The binder, a nanobody, covered a face of the DUF7718 domain-containing protein from Haloferacales built mainly from β-strands and their neighbouring loops, where small nonpolar side chains lay among histidines, aspartates and arginines.

Target sequence: MSAPSLPTGYDVSKHVPAGRRDCLLTVGFDQHQQQIPRFLVQLHYRVAADPIEWTAIARMDHNETSALGHDVYYKGLHVDVARRSQPTVHLQLAHAPLPISRGAVIRGCANYLKREAEYFVDVFEEHRSPGRPPPWSDGGEPTPMFIRSRRVEEKT

Starting nanobody: EVQLLESGGGLVQAGDSLRLSCAASGRTFRINYMGWFRQAPGKEREFVAAINWNGGSTYYADSVKGRFTISRDNAKNTVYLQMNSLKPEDTAIYYCAAAVFPGSSGPGDEGGYDYWGQGTQVTVSS

Here is the predicted structure of the unmutated complex.
């Protein structure tokens, strides 16, 4: 397939550019009233070109509707990371509480996976140990969403 | 890639037992857990049972607890669903699914599963 399959079972699902020709993001989320009770953001990597094959190599998700689900506002923000020939690993990126909305967390997850796509590809190809993942906050302060959101409200 | 092949479906009478099998092939080392979902005519697909590949922890929908048992044979990359005390409402196409991430969504959310079988029909007559 020329693109990875979109996740099923979500109200909204879409492809998002990942900043590399061999990567693509998928995003799925439910939107019910003013709530986003679950979301899924995945980085896909093109593991073969002829025929084209895609595999998910990083996943960030949230589910507050299931007793077995990971609620990021209770358990913190995690990323699941695949490796070509070893089991996946579960890495913590941020502790609760998360002082941002669920919509902003989805964009944050997409931006993080896009920003760090090279790390995730290197870990998948086993060129790098998963060890310490790149920080969720890129060494700076969390972006004040109210200020930046207001200034960019008239752009895309 | 992971490919899943279900078997063991069929027609049985209420009260009977049936065992479904799901054999996984391909990149099976990537599997974190496997599960069963079912879809009755005119209904949405629903969770039935799941098992963690390495830890053996099992999960069941309330409607099947005590009647169904999920188990695995890691040497054969196969998961089984033992269905006892079958009822007409258990009639459905049963799908095997595999997840390659441990996932925050949990084993009951079909969105967390990456590979799916084609399904096997189970019909329970009164």
């Amino acid at each position: 397939m020329s693109a990875p399959s979109l996740p099923t079972g979500y109200d909204v699902s879409k492809h998002v550019p990942a900043g590399r020709r061999d990567c693509l993001l998928t995003v799925g989320f439910d939107q019910h009233q003013q709530q986003i009770p679950r979301f899924l953001v995945q980085l896909h990597y093109r593991v073969a070109a002829d025929p084209i094959e895609w595999t998910a190599i990083a996943r960030m998700d949230h589910n507050e509707t299931s007793a077995l689900g990971h609620d990021v506002y209770y358990k913190g923000l995690h990323v699941d990371v695949a490796r070509r020939s070893q089991p996946t690993v579960h890495l913590q990126l941020a502790h609760a509480p998360l002082p941002i909305s669920r919509g902003a967390v989805i964009r944050g997850c997409a931006n993080y996976l896009k920003r760090e796509a090279e790390y995730f590809v290197d870990v998948f190809e086993e060129h790098r140990s998963p060890g310490r993942p790149p920080p969720w906050s890129d060494g700076g302060e969390p972006t004040p969403m109210f200020i930046r959101s207001r200034r960019v409200e008239e752009k895309t | 890639e992971v490919q899943l092949l279900e078997s063991g479906g069929g027609l049985v009478q209420a009260g009977d037992s049936l065992r479904l099998s799901c054999a996984a092939s391909g990149r099976t080392f990537r599997i974190n857990y496997m599960g069963w979902f079912r879809q009755a005519p005119g209904k949405e697909r629903e969770f039935v049972a799941a098992i963690n590949w390495n830890g053996g922890s099992t999960y069941y929908a309330d409607s099947v607890k005590g009647r169904f048992t999920i188990s695995r044979d890691n040497a054969k990359n196969t998961v089984y669903l033992q269905m006892n005390s079958l009822k007409p409402e258990d009639t459905a196409i049963y799908y095997c699914a595999a997840a390659v991430f441990p996932g925050s969504s949990g084993p009951g959310d079909e969105g967390g599963y990456d590979y799916w079988g084609q399904g096997t029909q189970v019909t329970v007559s009164s």

Every structure and binding effect described here was computed, not measured. Numbering runs sequentially along each chain and follows no antibody scheme.

At the start, CDR3 supplied most of the interface. Its Phe101 lay across the target's strands, Ser104 and Ser105 hydrogen-bonded to target Asp61, and Asp109 and Asp114 formed salt bridges with target Arg38 and Arg59, respectively. CDR1 and CDR2 added further contacts. All substitutions were in the binder, and each variant was built on the running best and compared with it.

Phe101→Tyr added a hydroxyl to the CDR3 ring that rested on target Ala56, Ile57, Ala58, Arg59, Asp80, Val81, Ala82 and Thr88. The variant ranked far worse than the start. No reliable binding pose emerged, perhaps because the site had no room or suitable partner for a buried hydroxyl.

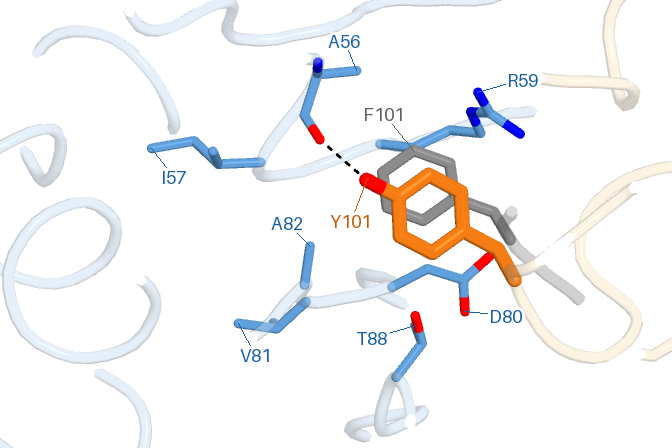
Phe101→Tyr near target Ala56, Arg59 and Ala82, with the old side chain gray, the new one orange and target residues blue. These views use one predicted model apiece and draw its polar contacts as dashes; the text follows the consensus of the predictions, so the two can differ.

Ser104→Thr changed a CDR3 residue that hydrogen-bonded to target Asp61 and met His70 through both packing and a backbone hydrogen bond. It ranked about the same, and the starting design was kept. Threonine only grazed target Arg59, Asp61, Gly69 and His70, a loosening that did not explain the unchanged rank.

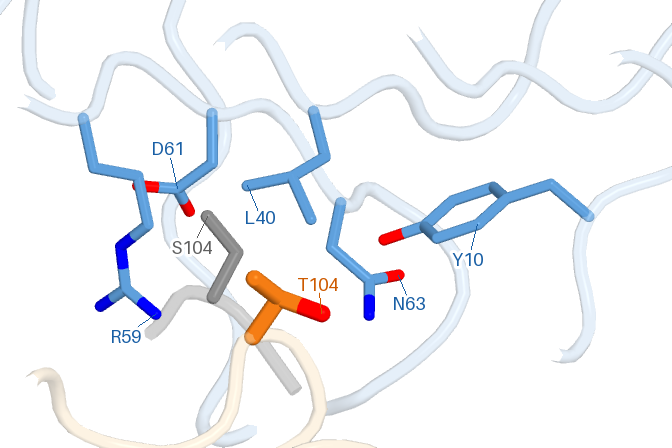
Ser104→Thr near target Arg59, Asp61 and Asn63, with the old binder laid onto the new pose.

Val100→Pro/Pro102→Gln/Ser104→Thr combined that threonine with nearby CDR3 changes. Val100 had brushed target Thr88, Pro102 had rested on Asp80, and Ser104 had held Asp61 and His70. This variant ranked better and became the running best. Pro100 made a backbone hydrogen bond to target Thr88, Gln102 lay against His90, and Thr104 bonded to Asp61 and His70 while reaching His78. CDR1 gained contacts with target Arg84 and Gln86, although Phe101 left Ile57 and Ala58. Moving the proline may have reshaped the loop favorably, but no substitution could be credited alone.

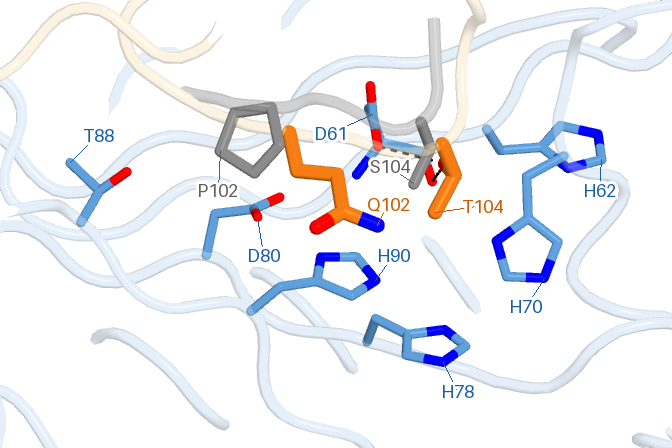
Ser104→Thr and Pro102→Gln among target Asp61, His70, His78, Asp80 and His90.

Phe101→Met put a flexible chain in place of the ring, which now touched target Ala56, Arg59, Asp80, Val81, Ala82 and Thr88. It ranked far worse. The binder could not be placed with confidence, suggesting that this patch needed the ring's flat shape as well as its hydrophobicity.

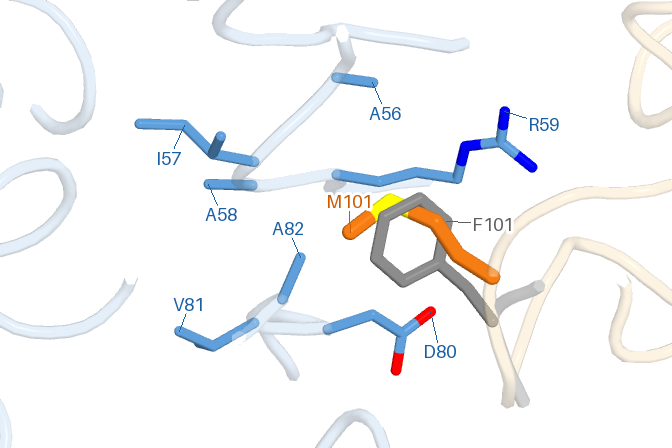
Phe101→Met beside target Ala56, Arg59, Asp80 and Ala82.

In Pro107→Ile/Gly112→Ala, the CDR3 proline had leaned on target Leu68, and the glycine backbone had hydrogen-bonded to Arg59. The pair ranked far worse. Ala112 kept that bond, but Ile107 found no lasting contact, Gln102 left target His90, and Thr104 lost part of its bonding to Asp61. Proline may have been bracing the loop, though the alanine's effect was not separated.

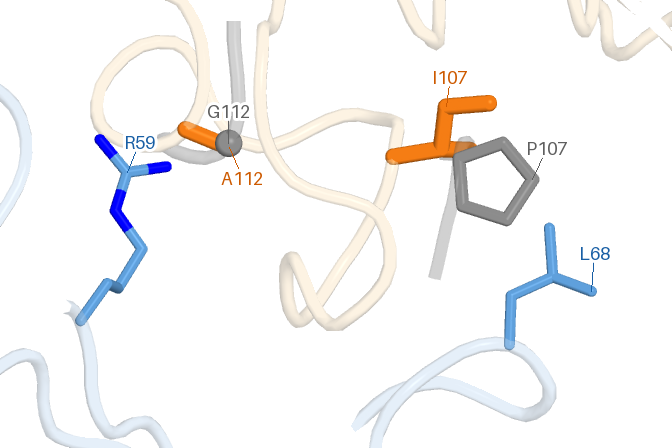
Gly112→Ala and Pro107→Ile with target Arg59 and Leu68.

Phe29→Thr/Phe101→Arg/Thr104→His spanned CDR1 and CDR3. Phe29 had covered target Arg84, Ser85 and Gln86, Phe101 the strand patch around Ala82, and Thr104 the site formed by Asp61, His70 and His78. The result ranked far worse and had no dependable pose. Placing a positive charge beside target Arg59 was one plausible cause, alongside the loss of aromatic packing.

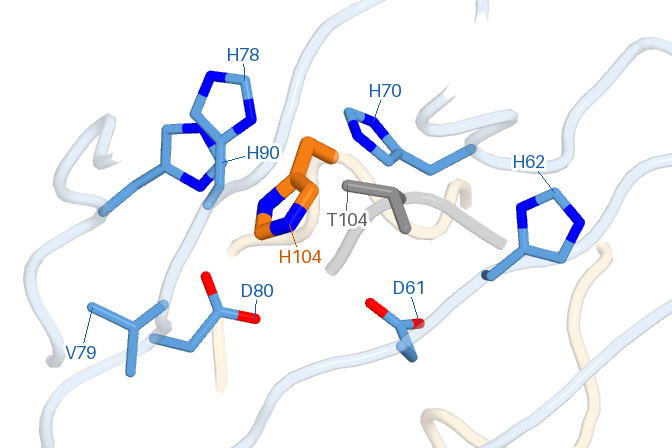
Thr104→His among target Asp61, His70, His78 and His90.

Pro100→Asn replaced the CDR3 proline whose backbone bonded to target Thr88. It ranked far worse than the running best. Asparagine preserved the bond, yet Gln102 lost its contact with target His90. Proline's value therefore seemed to lie in restricting the backbone and positioning its neighbours.

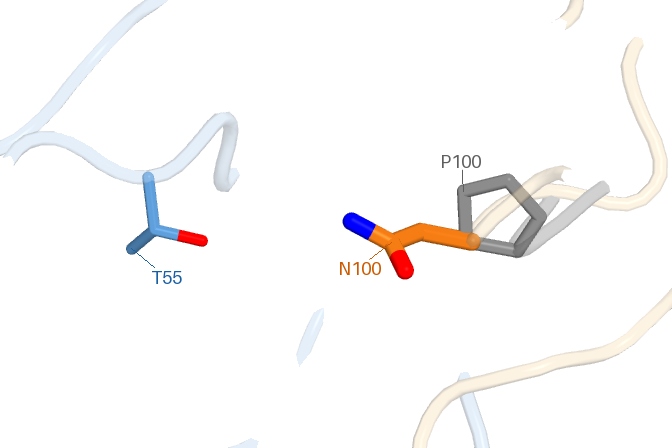
Pro100→Asn shown with target Thr55.

Thr104→Arg introduced a long, charged side chain where threonine had engaged target Asp61, His70 and His78. This ranked far worse, with no convincing arrangement of the complex. Although Asp61 offered an opposite charge, the bulky guanidinium group may have fitted poorly among the target's histidines and near its Lys75.

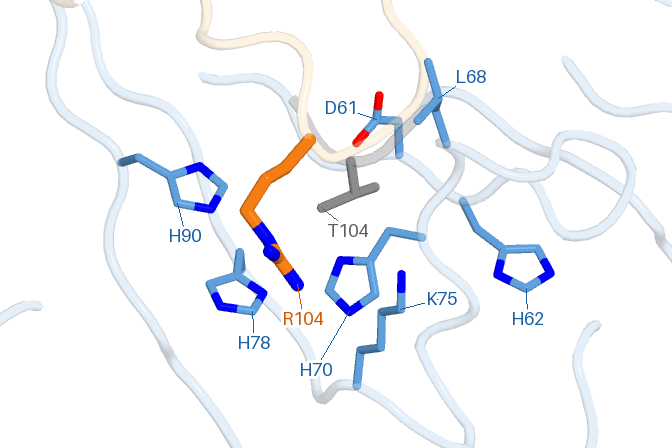
Thr104→Arg laid onto the earlier pose, near target Asp61, His70, Lys75 and His78.

Arg27→Leu/Arg30→Tyr removed positive charge from CDR1. Arg27 had no persistent partner in the running best, while Arg30 hydrogen-bonded to the backbone of target Arg84. The variant ranked far worse, and its pose was uncertain. Losing that bond, or the attraction to nearby target Glu53, could have contributed.

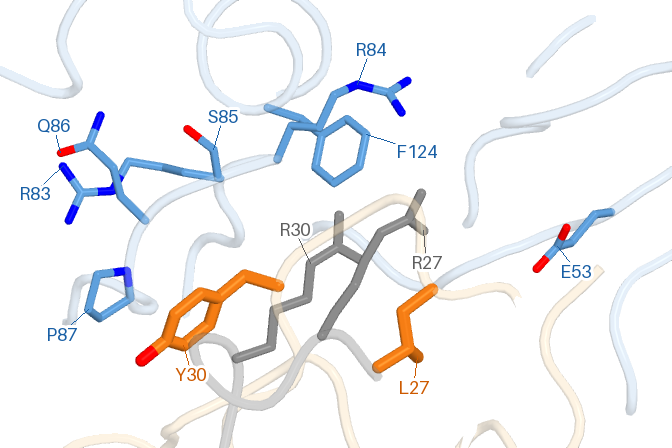
Arg30→Tyr and Arg27→Leu near target Glu53, Arg84 and Phe124.

Phe29→Leu/Arg30→Glu/Gly103→Thr altered the CDR1 residues on the target's Arg84 loop, plus a CDR3 glycine whose backbone bonded to target Asp80. Together they ranked far worse. No trustworthy pose was available to explain why. Glutamate might have been repelled by the loop's arginines, or threonine might have strained a backbone shape suited to glycine.

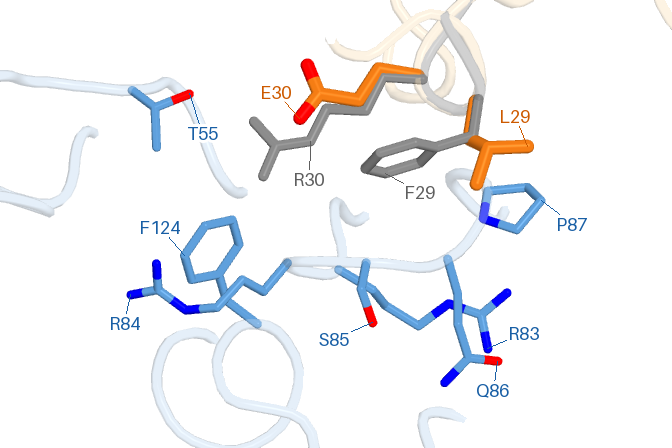
Phe29→Leu and Arg30→Glu laid onto the earlier pose, beside target Arg83, Arg84, Ser85 and Gln86.

Arg30→Asp/Pro100→Tyr/Ser105→Leu replaced residues that had hydrogen-bonded to target Arg84, Thr88 and Asp61, respectively. It ranked far worse, although new contacts formed. Asp30 bonded to the backbone of target Thr88, Tyr100 lay on Ala82 and Thr88, and Leu105 covered Asp61 while making a backbone bond to Asn63. Covering a carboxylate with leucine, or giving up the proline, may have cost more than the added packing returned.

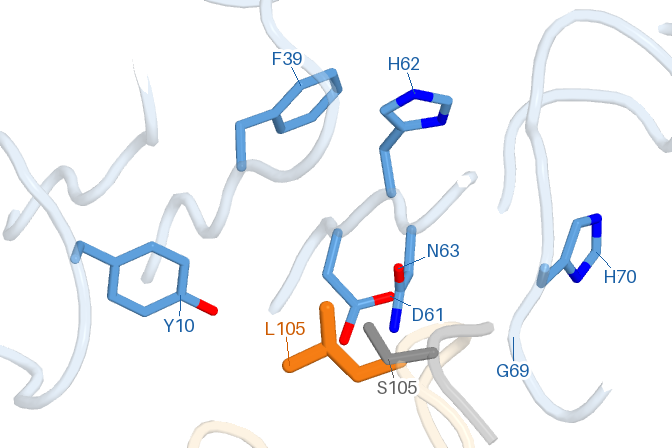
Ser105→Leu near target Asp61, His62 and Asn63.

Thr104→Met/Tyr115→Phe exchanged the threonine at target Asp61, His70 and His78, along with a CDR3 tyrosine that had no stable target contact. The pair ranked better and was carried forward. Met104 kept backbone bonds to target Asp61 and His70, and its packing extended to Val72, Lys75 and His90, while Phe115 stayed off the target. Binder Arg30 and Ser105 also gained bonds to target Thr55 and Asn63, respectively. A long, uncharged chain appeared to fill space beyond threonine's reach, though this variant did not isolate it.

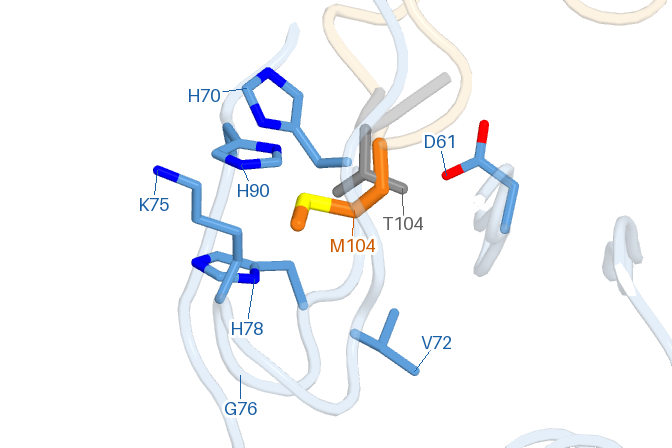
Thr104→Met among target His70, Val72, Lys75, His78 and His90.

Met104→Thr shortened that side chain again, withdrawing it from target Val72, Lys75 and His90 while retaining binder Phe115. The reversal ranked far worse. Threonine recovered its hydrogen bonding to target Asp61 but packed only against His78. Phe101 also lost target Val81, and Gln102 lost its backbone bond to Asp80. This isolated methionine's benefit and suggested that filling the pocket outweighed the hydroxyl's bonds.

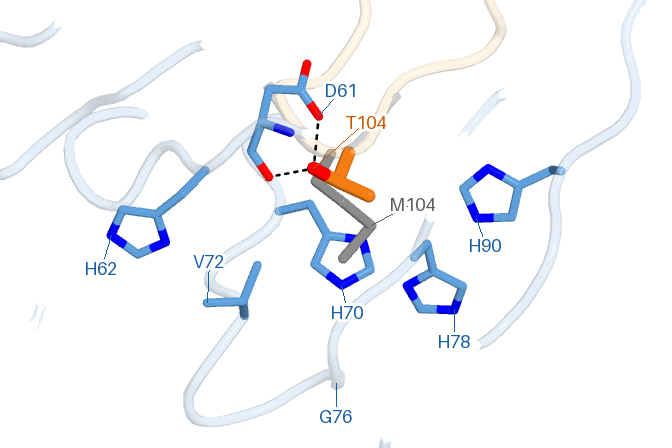
Met104→Thr near target Asp61, His70, Val72 and His78.

Phe101→Pro/Ser105→Thr/Asp109→Asn changed the CDR3 ring on the target's strands, the serine bonded to target Asp61 and Asn63, and the aspartate engaging Arg38 and Asn63. It ranked far worse and yielded no credible pose. Both the aromatic surface and a salt-bridging charge were gone, and either loss might have been responsible.

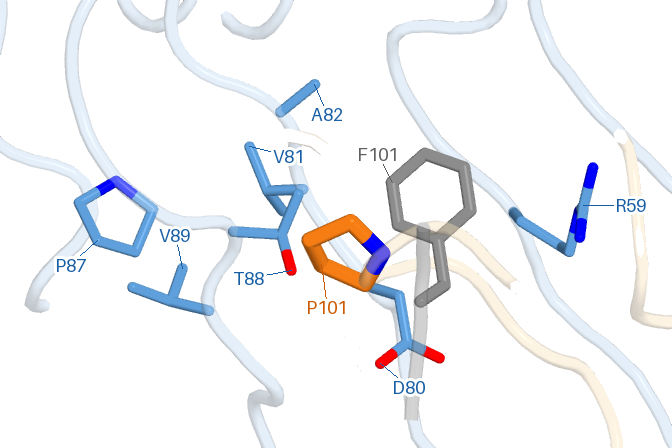
Phe101→Pro laid onto the earlier pose, near target Arg59, Asp80, Ala82 and Thr88.

Tyr59→Arg/Asp114→Gly replaced the binder's CDR2 tyrosine, which rested on target Leu68, and the CDR3 aspartate paired with target Arg59. The variant ranked far worse, leaving the binding geometry unresolved. Removing an acid and adding a base probably suited this arginine-bearing face poorly, though lost packing could also have mattered.

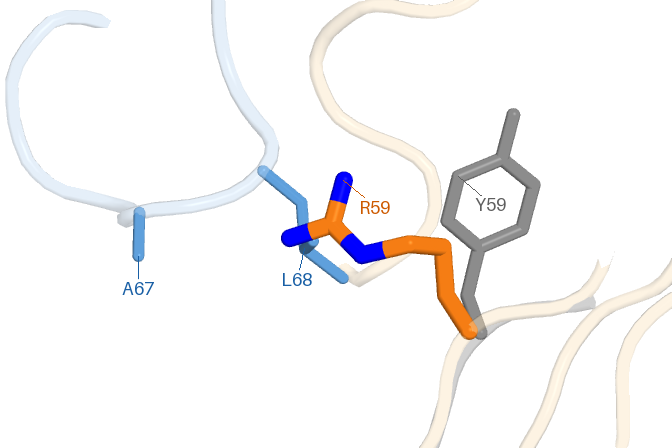
Binder Tyr59→Arg laid onto the earlier pose, beside target Ala67 and Leu68.

Phe101→Leu/Gly111→Ser/Gly112→Leu made the CDR3 residue on the strand patch aliphatic and gave side chains to adjacent glycines. Gly111 had skimmed target Thr8, Tyr10, Leu40 and Arg59, and Gly112 had bonded to Arg59 through its backbone. The combination ranked far worse, without a well-defined pose. Leucine may have been a poor stand-in for the ring, but the glycine substitutions confounded that reading.

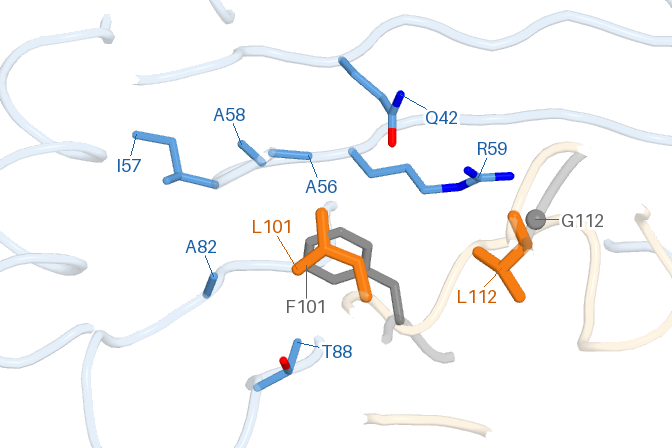
Phe101→Leu and Gly112→Leu near target Gln42, Ala56, Arg59 and Ala82.

Arg27→Lys/Phe101→Lys placed lysines at a CDR1 position lightly touching target Glu53 and at the CDR3 position covering Ala56, Arg59 and Ala82. It ranked far worse, and the binder's placement was unreliable. The substitution at 101 was the likelier cause, since even uncharged replacements there had fared badly on their own.

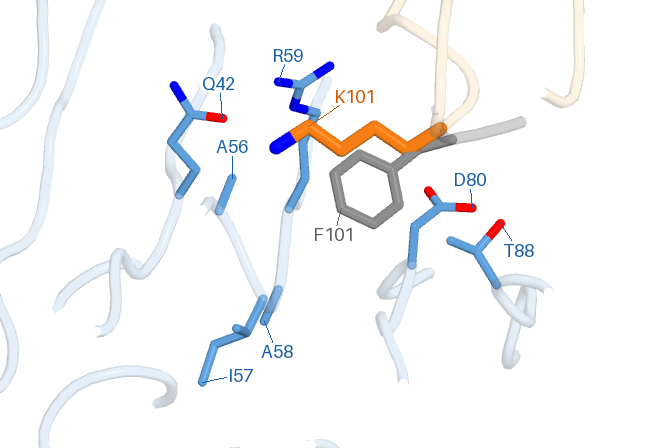
Phe101→Lys laid onto the earlier pose, near target Ala56, Arg59 and Asp80.

Gly112→Ile added a branched, nonpolar side chain where the CDR3 backbone bonded to target Arg59. It ranked better and became the running best. That bond persisted, while binder Ser105 traded its bond to target Asn63 for one to the backbone of His62. These contacts did not clearly explain the gain, though isoleucine may have stiffened the loop. Glycine was evidently dispensable here, which pointed toward the accompanying substitutions in the earlier Ala112 and Leu112 variants.

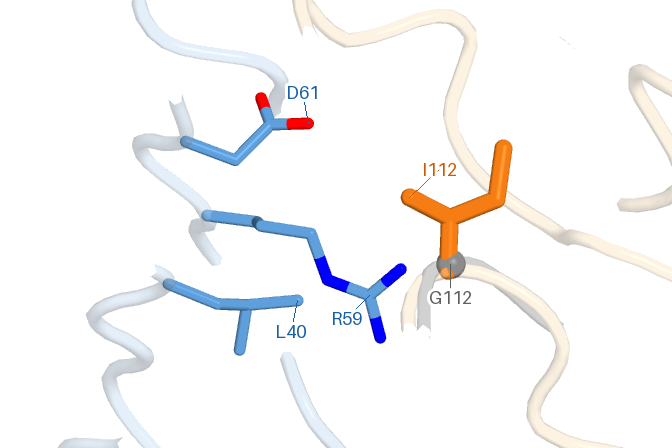
Gly112→Ile beside target Leu40, Arg59 and Asp61.

That variant was the overall best. It carried Val100→Pro/Pro102→Gln/Ser104→Met/Gly112→Ile/Tyr115→Phe, all in CDR3, and ranked far better than the start, with a confidently predicted interface.

Final nanobody: EVQLLESGGGLVQAGDSLRLSCAASGRTFRINYMGWFRQAPGKEREFVAAINWNGGSTYYADSVKGRFTISRDNAKNTVYLQMNSLKPEDTAIYYCAAAPFQGMSGPGDEGIYDFWGQGTQVTVSS

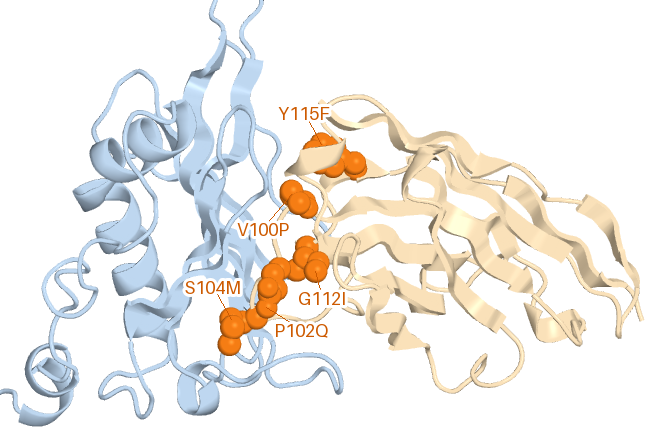
The final complex, with the target pale blue, the binder pale orange and side chains that differ from the start as orange spheres.

The predictions favored a binder whose CDR3 laid phenylalanine at 101 across the target's strands and extended methionine at 104 among target His70, Val72, Lys75, His78 and His90. They also preferred proline over asparagine at 100 and isoleucine over glycine at 112, possibly to steady a loop that made many of its hydrogen bonds through the backbone. Single substitutions supported each of these choices.

Support elsewhere came from combined substitutions and was less certain. It favored keeping a small hydroxyl at binder position 105 for target Asp61, acids at 109 and 114 for target Arg38 and Arg59, and Gln102 and Gly103 along target Asp80. Binder Pro107 and Tyr59 covered target Leu68, while Phe29 and the CDR1 arginines met the target's Arg84 loop and Glu53.

For predicted binding, the clearest things to avoid were replacing Phe101, even with tyrosine, and putting arginine at 104 or shortening its methionine to threonine. Combinations that stripped CDR3 of its acids or retained prolines, or CDR1 of its arginines, were also disfavored.